Interviewer: How does a nanobody grip a surface that mixes histidines and serines with exposed hydrophobic side chains and arginines? That is the problem posed by this type II toxin-antitoxin system HicA family toxin from Chloroflexota.

The target sequence is: MSRLPLCSSAEIVRALQRAGFRKAHSSGSHQTMEKQIGGRTITTVVPLGKREVPRGTLRGILRLAEMSQVEFRKHLRS

The starting nanobody is: QVQLVESGGGLVQPGRSLRLSCAASGYTSSIALMAWYRQAPGKQRELVASIYTVGGTEYADSVKGRFTISRDNGKNTVYLQMNSLKPEDTAVYYCNVNAGRYWGQGTQVTVSS

Backbone model:
Amino acid sequence: MSRLPLCSSAEIVRALQRAGFRKAHSSGSHQTMEKQIGGRTITTVVPLGKREVPRGTLRGILRLAEMSQVEFRKHLRS
Amino acid sequence: QVQLVESGGGLVQPGRSLRLSCAASGYTSSIALMAWYRQAPGKQRELVASIYTVGGTEYADSVKGRFTISRDNGKNTVYLQMNSLKPEDTAVYYCNVNAGRYWGQGTQVTVSS
Repeated sequence: MSRLPLCSSAEIVRALQRAGFRKAHSSGSHQTMEKQIGGRTITTVVPLGKREVPRGTLRGILRLAEMSQVEFRKHLRS
Repeated sequence: QVQLVESGGGLVQPGRSLRLSCAASGYTSSIALMAWYRQAPGKQRELVASIYTVGGTEYADSVKGRFTISRDNGKNTVYLQMNSLKPEDTAVYYCNVNAGRYWGQGTQVTVSS
């Protein structure tokens, strides 16, 4: 079973953007990311300013984004 | 119609505990993250703790091991259990949802001998 890679906040935001998410509001410590799918809005939230986001947090971000680890890794390399 | 109502603050001696609550209402979109921030006089608002609705928590270094964030799955309510309180924890505490623009009036926590 593969582990999720250790990623910075910026890498996660970029991968989400490549997956069709757009930046929404930011609190300074977190960035809300939104994607429209079939008339509904998918929302996830990324902590900002982290050189290394804990894997447990990244798992939560991806689950809320309805994004598989395979899809996520694809967007990290683009 | 969006409302964030914080409660549970007070004046306590160092070393004591408080439990804060925040009820969020009026949200039409899904809630992904609930968080506690605090602001002391003359300082910027800072993140204290956050919790994802699917699990996962974050804490400021200054509160790790002393504060615990939790939420009620049946309600849009987030809690902050604050143990071993220090004078440096004195601030107005605010909750926030989805890193959004709405803030409540906050609840004052004062830790003083």

Designer: It has to cover the nonpolar parts while finding partners for any polar groups it buries. Every structure and outcome here is computed, with no measurement behind it. Numbering runs sequentially along each chain, without an antibody scheme.

Interviewer: Take Ala99Leu with Gly100Gln, in the binder's CDR3. Ala99 hydrogen-bonds through its backbone to target His25 and rests against Ser27 and His30, while Gly100 only grazes His25. Does this variant weaken or strengthen the association?

Designer: It is predicted to weaken it. Leu99 meets target Ser26 and His30, and Gln100 meets His25, but binder Tyr37, in the framework, loses its hydrogen bonds to target Ser27 and Ser29. Added bulk may be responsible, though neither edit is isolated. The starting design remains the current lead.

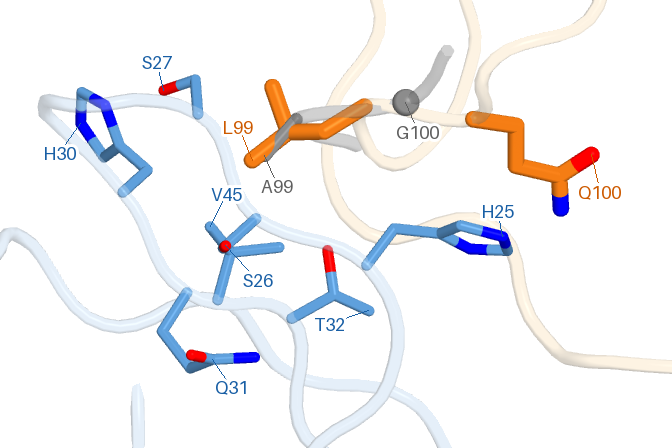
Ala99Leu and Gly100Gln near target His25, Ser26, Ser27 and His30, with old side chains gray, new ones orange and target residues blue. Only one of the repeated predictions is pictured each time, with dashes for its possible hydrogen bonds; the text counts only contacts that most of the models share.

Interviewer: Binder Leu33, in CDR1, lies against target His30 and Val45, and Gly100 skims His25. Is Leu33Val with Gly100Ala an upgrade?

Designer: No, it's a predicted downgrade. Val33 keeps both partners and Ala100 has no stable contact, while binder Tyr52 loses its packing against target Val45 and Ile61. The pair may unsettle the neighboring hydrophobic contacts.

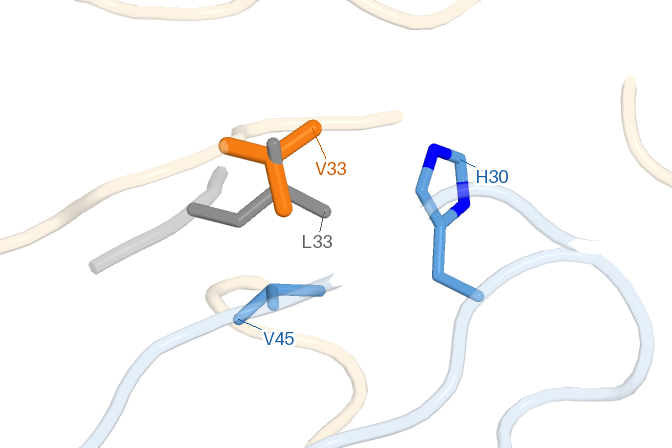
Leu33Val beside target His30 and Val45.

Interviewer: Binder Tyr52, in CDR2, hydrogen-bonds to the backbone of target Val45 and nestles among Val45, Thr57, Ile61 and Leu64. Is the Tyr52Arg variant a better binder?

Designer: No, it's modelled as a far poorer one, with no reliable placement on the target. A charged, flexible side chain probably suits this largely nonpolar patch badly.

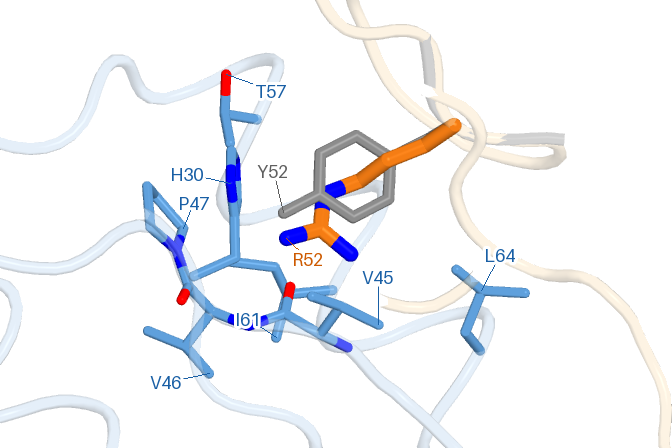
Tyr52Arg laid onto the earlier design's pose, near target Val45, Thr57, Ile61 and Leu64.

Interviewer: Tyr52Ile offers that same patch a hydrophobic side chain. Does binding go down?

Designer: Yes, predicted binding goes down, and the pose is again uncertain. Hydrophobicity alone seems insufficient, since isoleucine lacks both the ring and the hydroxyl.

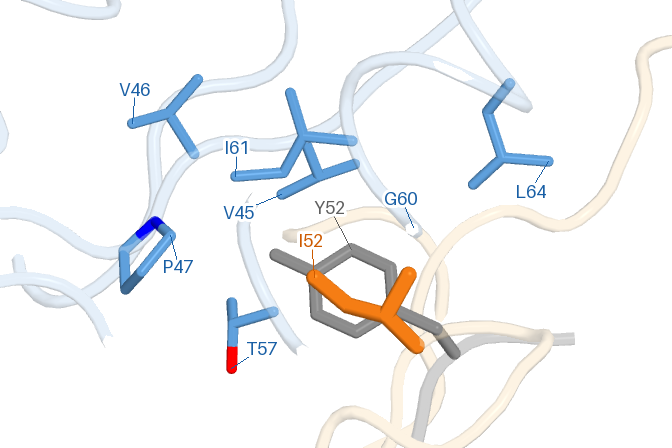
Tyr52Ile among target Val45, Thr57, Ile61 and Leu64.

Interviewer: Binder Ala32, in CDR1, lightly brushes target Thr43, Thr44, Val45 and Leu64, and Ala99 sits by His25, Ser27 and His30. Which way does Ala32Asn with Ala99Ser shift affinity?

Designer: Sharply downward, by prediction. No dependable pose emerges, so contacts can't explain the drop or divide the blame.

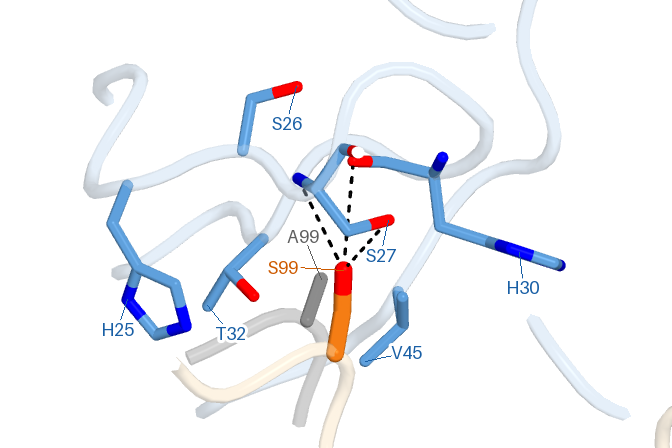
Ala99Ser near target His25, Ser27 and His30.

Interviewer: Tell me whether Ala99Asn alone, at that spot by target His25, Ser27 and His30, leaves binding better or worse.

Designer: Worse, as computed. Asn99 adds hydrogen bonds to target Ser27, Thr32 and the His30 backbone, but binder Tyr37 loses its bond to Ser27, and binder Asn98 its backbone bond to Thr32. The new bonds appear to come at the expense of existing ones.

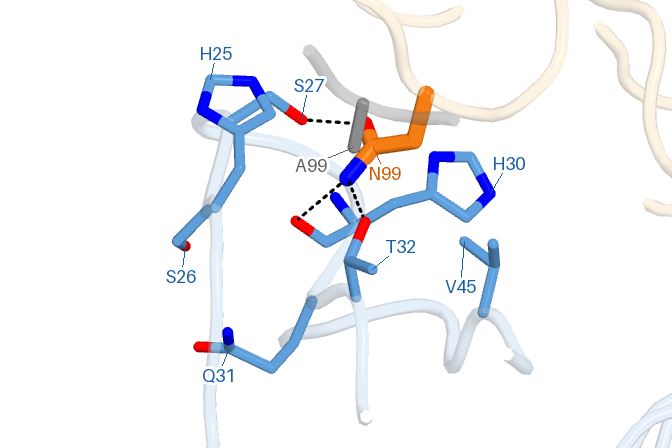
Ala99Asn with target His25, Ser27, His30 and Thr32.

Interviewer: Binder Gly55, in CDR2, has no lasting contact with the target. Does Gly55Glu weaken or strengthen the association?

Designer: It strengthens it in the prediction. Glu55 forms salt bridges with Arg59 and Arg63 on a target helix, so complementary charge is the likely reason. This variant becomes the current lead.

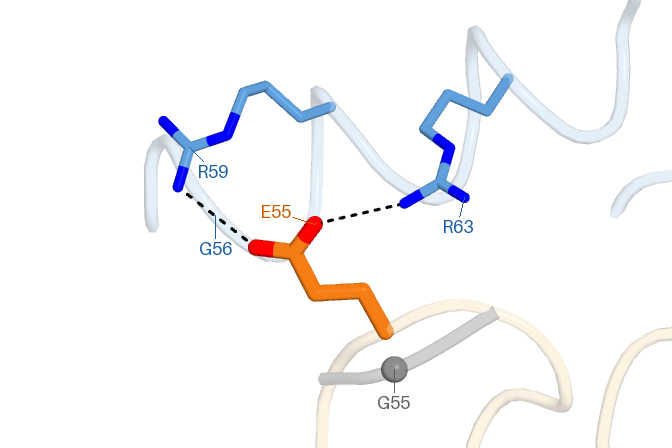
Gly55Glu near target Gly56, Arg59 and Arg63.

Interviewer: Binder Tyr52 still occupies the patch around target Val45, and Ala99 still bonds to His25. Is Tyr52Leu with Ala99Val an upgrade over the current lead?

Designer: No, it's a large predicted downgrade. Leu52 scarcely reaches the target, and Val99 lies against target Ser26 and Ser27 without the His25 bond. Binder Tyr37 also loses both serine bonds. Either edit could contribute.

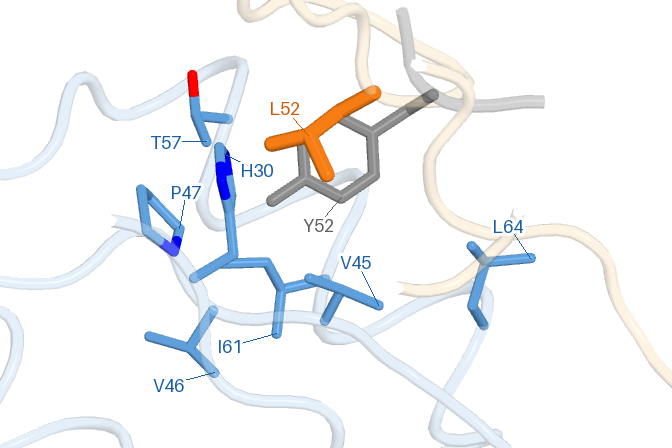
Tyr52Leu near target Val45, Pro47 and Thr57.

Interviewer: Binder Leu33 touches target His30 and Val45, while Val54, in CDR2, leans on target Gly60, Arg63 and Leu64. Does Leu33Met with Val54Phe make a better binder?

Designer: Yes, it's predicted to be better. Met33 keeps leucine's partners, and Phe54 covers target Arg63 and Leu64. Binder Glu55 loses its Arg63 salt bridge but gains contact with target Gly56. Flexible methionine or the broad ring may fit more snugly, but I can't credit either alone. Both join Glu55 in the current lead.

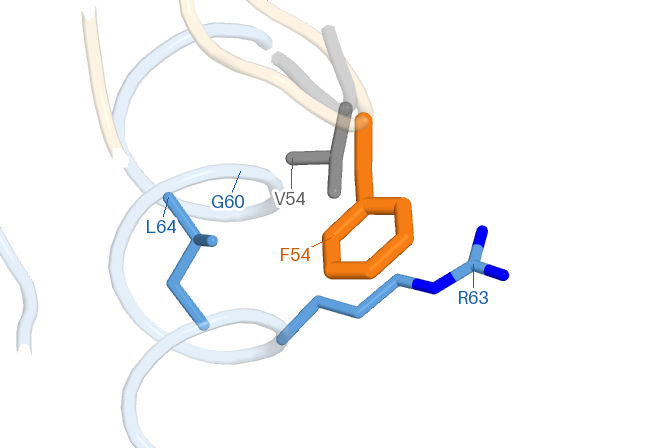
Val54Phe beside target Gly60, Arg63 and Leu64.

Interviewer: Here binder Ala99 bonds to target His25 and touches His30. After Ala99Val by itself, does binding go down?

Designer: Yes, computed binding falls steeply. Val99 meets target Ser26 and Ser27 instead, the pose shifts, and binder Tyr37 loses its Ser27 bond. There seems to be little room for anything larger than alanine.

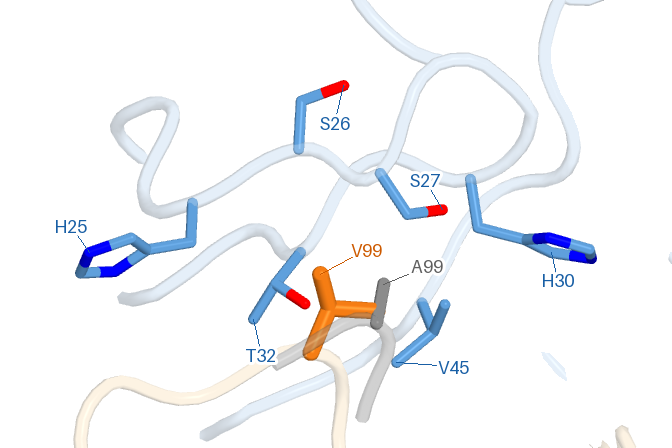
Ala99Val near target His25, Ser26, Ser27 and His30.

Interviewer: Binder Thr53, in CDR2, makes only glancing contact with target Leu64. Predict the direction in which Thr53Val shifts affinity.

Designer: Downward, with a large drop expected. Val53 has no persistent contact, and binder Glu55 stops packing against target Arg59. That hardly explains so large an effect. Perhaps threonine's hydroxyl helps shape the loop.

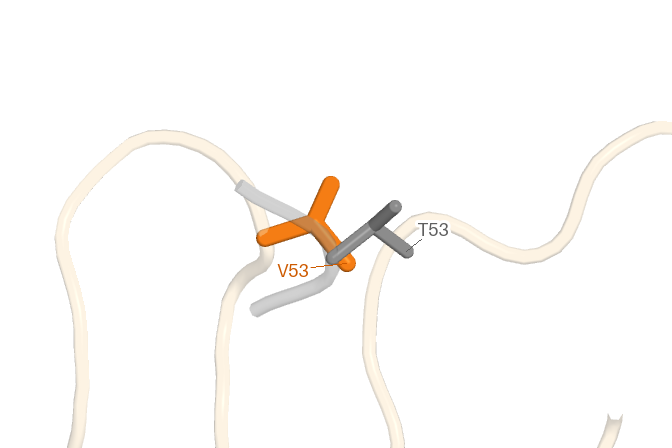
Thr53Val, with the old binder laid onto the new pose and no target residue close enough to draw.

Interviewer: Binder Ala32 now rests against target Thr43 and Leu64. Does Ala32Gln leave binding better or worse?

Designer: Much worse, in the model. Gln32 touches the same residues, and binder Glu55 loses contact with target Gly56. Crowding is plausible, but the contacts don't establish it.

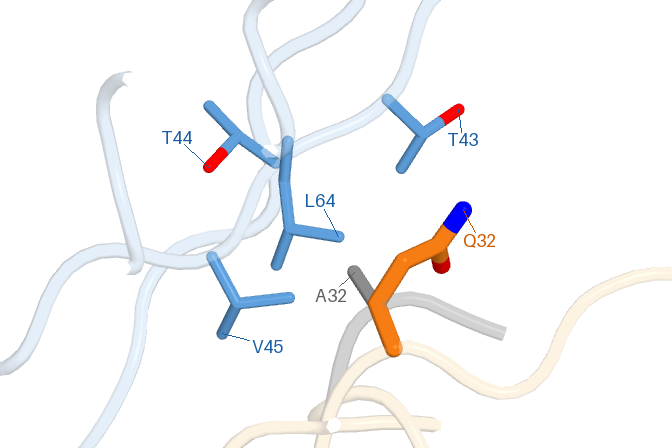
Ala32Gln beside target Thr43, Thr44, Val45 and Leu64.

Interviewer: Now combine Ala32Gln and Ala99Val, replacing the alanines by target Thr43 and His25 respectively. Does that weaken or strengthen the association?

Designer: It is predicted to weaken it greatly. There is no trustworthy pose to interpret, but the result agrees with each edit's effect alone.

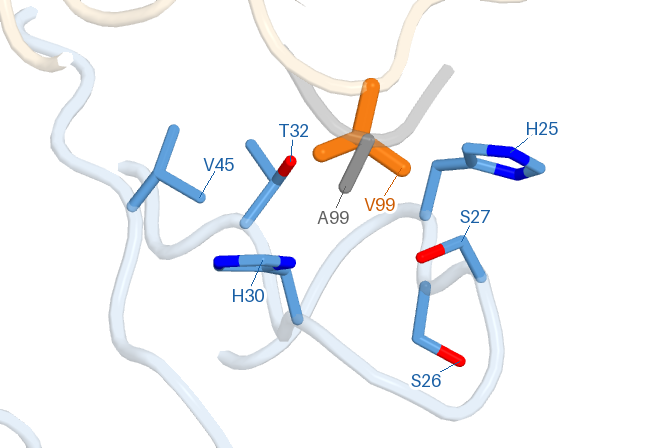
Ala99Val with target His25, Ser27, His30 and Thr32.

Interviewer: Binder Glu58, in CDR2, hydrogen-bonds to target His30 and touches Pro47, while Ala99 holds His25. Is Glu58Asp with Ala99Val an upgrade?

Designer: No, it's a severe downgrade by prediction. Asp58 finds no steady partner, Val99 only grazes target His25, and binder Tyr37 loses both serine bonds. Aspartate may be too short, but Ala99Val alone already does badly.

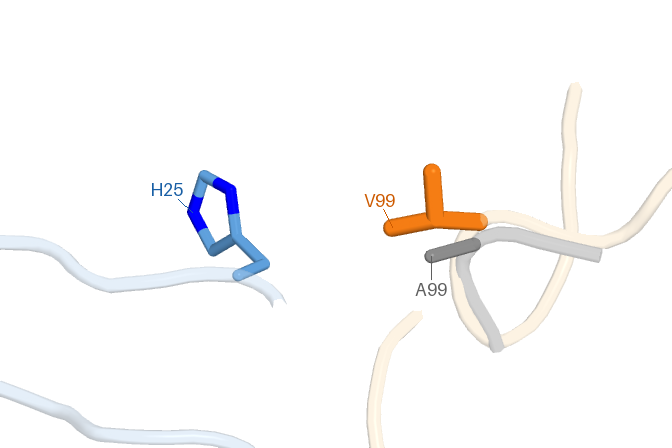
Ala99Val near target His25, with the old binder laid onto the new pose.

Interviewer: Ala99Glu puts an acid where alanine meets target His25 and His30. Is that a better binder than the current lead?

Designer: No, it's computed to be far poorer. Glu99 hydrogen-bonds to both the backbone and side chain of target His25, but the nanobody sits in a different pose. Presumably the original arrangement can't accommodate glutamate.

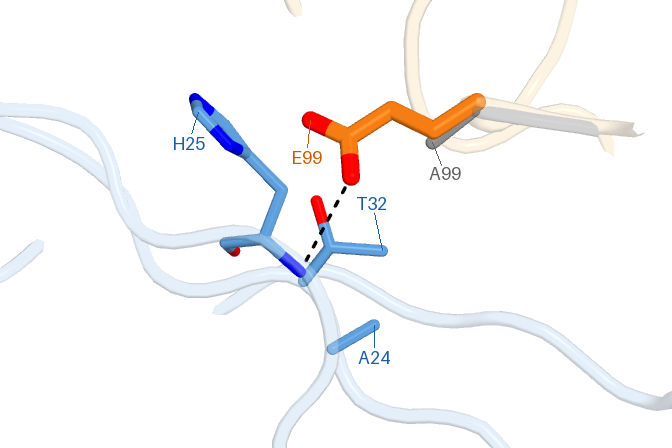
Ala99Glu near target Ala24, His25 and Thr32, with the old binder laid onto the new pose.

Interviewer: Tyr52Asn with Ala99Ile replaces the residues bonded to target Val45 and His25. Does binding go down?

Designer: Yes, predicted binding goes down a long way. Asn52 just brushes target His30. Ile99 spreads over target His25, Ser26, Ser27, His30 and Thr32, yet the pose shifts and binder Tyr37 loses its serine bonds. The missing ring and the added bulk may both matter.

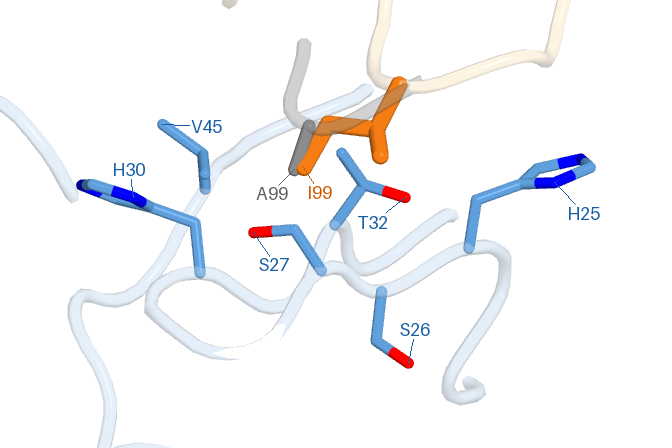
Ala99Ile among target His25, Ser26, Ser27, His30 and Thr32.

Interviewer: Which design comes out best overall?

Designer: The one carrying Leu33Met, Val54Phe and Gly55Glu. It is predicted to bind far better than the start, with a confidently modelled interface.

Its sequence is: QVQLVESGGGLVQPGRSLRLSCAASGYTSSIAMMAWYRQAPGKQRELVASIYTFEGTEYADSVKGRFTISRDNGKNTVYLQMNSLKPEDTAVYYCNVNAGRYWGQGTQVTVSS

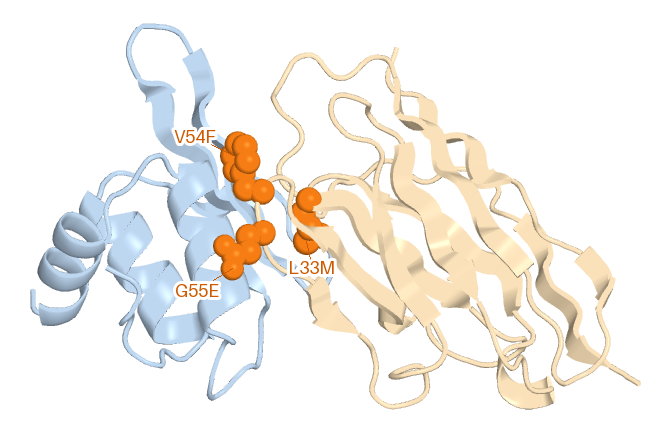
The final complex, with the target pale blue, the binder pale orange and side chains that differ from the start as orange spheres.

Interviewer: So what does this target want from a binder?

Designer: The predictions favor tyrosine at binder position 52, filling the nonpolar patch and bonding to the target's Val45 backbone, and glutamate at 55, facing target Arg59. They also favor methionine at 33 and phenylalanine at 54, judged only as a pair.

Around these runs a polar network: binder Tyr37 to target Ser27 and Ser29, binder Glu58 to target His30, and the backbones of binder Asn98 and Ala99 to target Thr32 and His25. The predictions favor keeping small alanines at binder positions 32 and 99 and threonine at 53. They argue against replacing Tyr52, enlarging either alanine, or adding contacts that displace that network.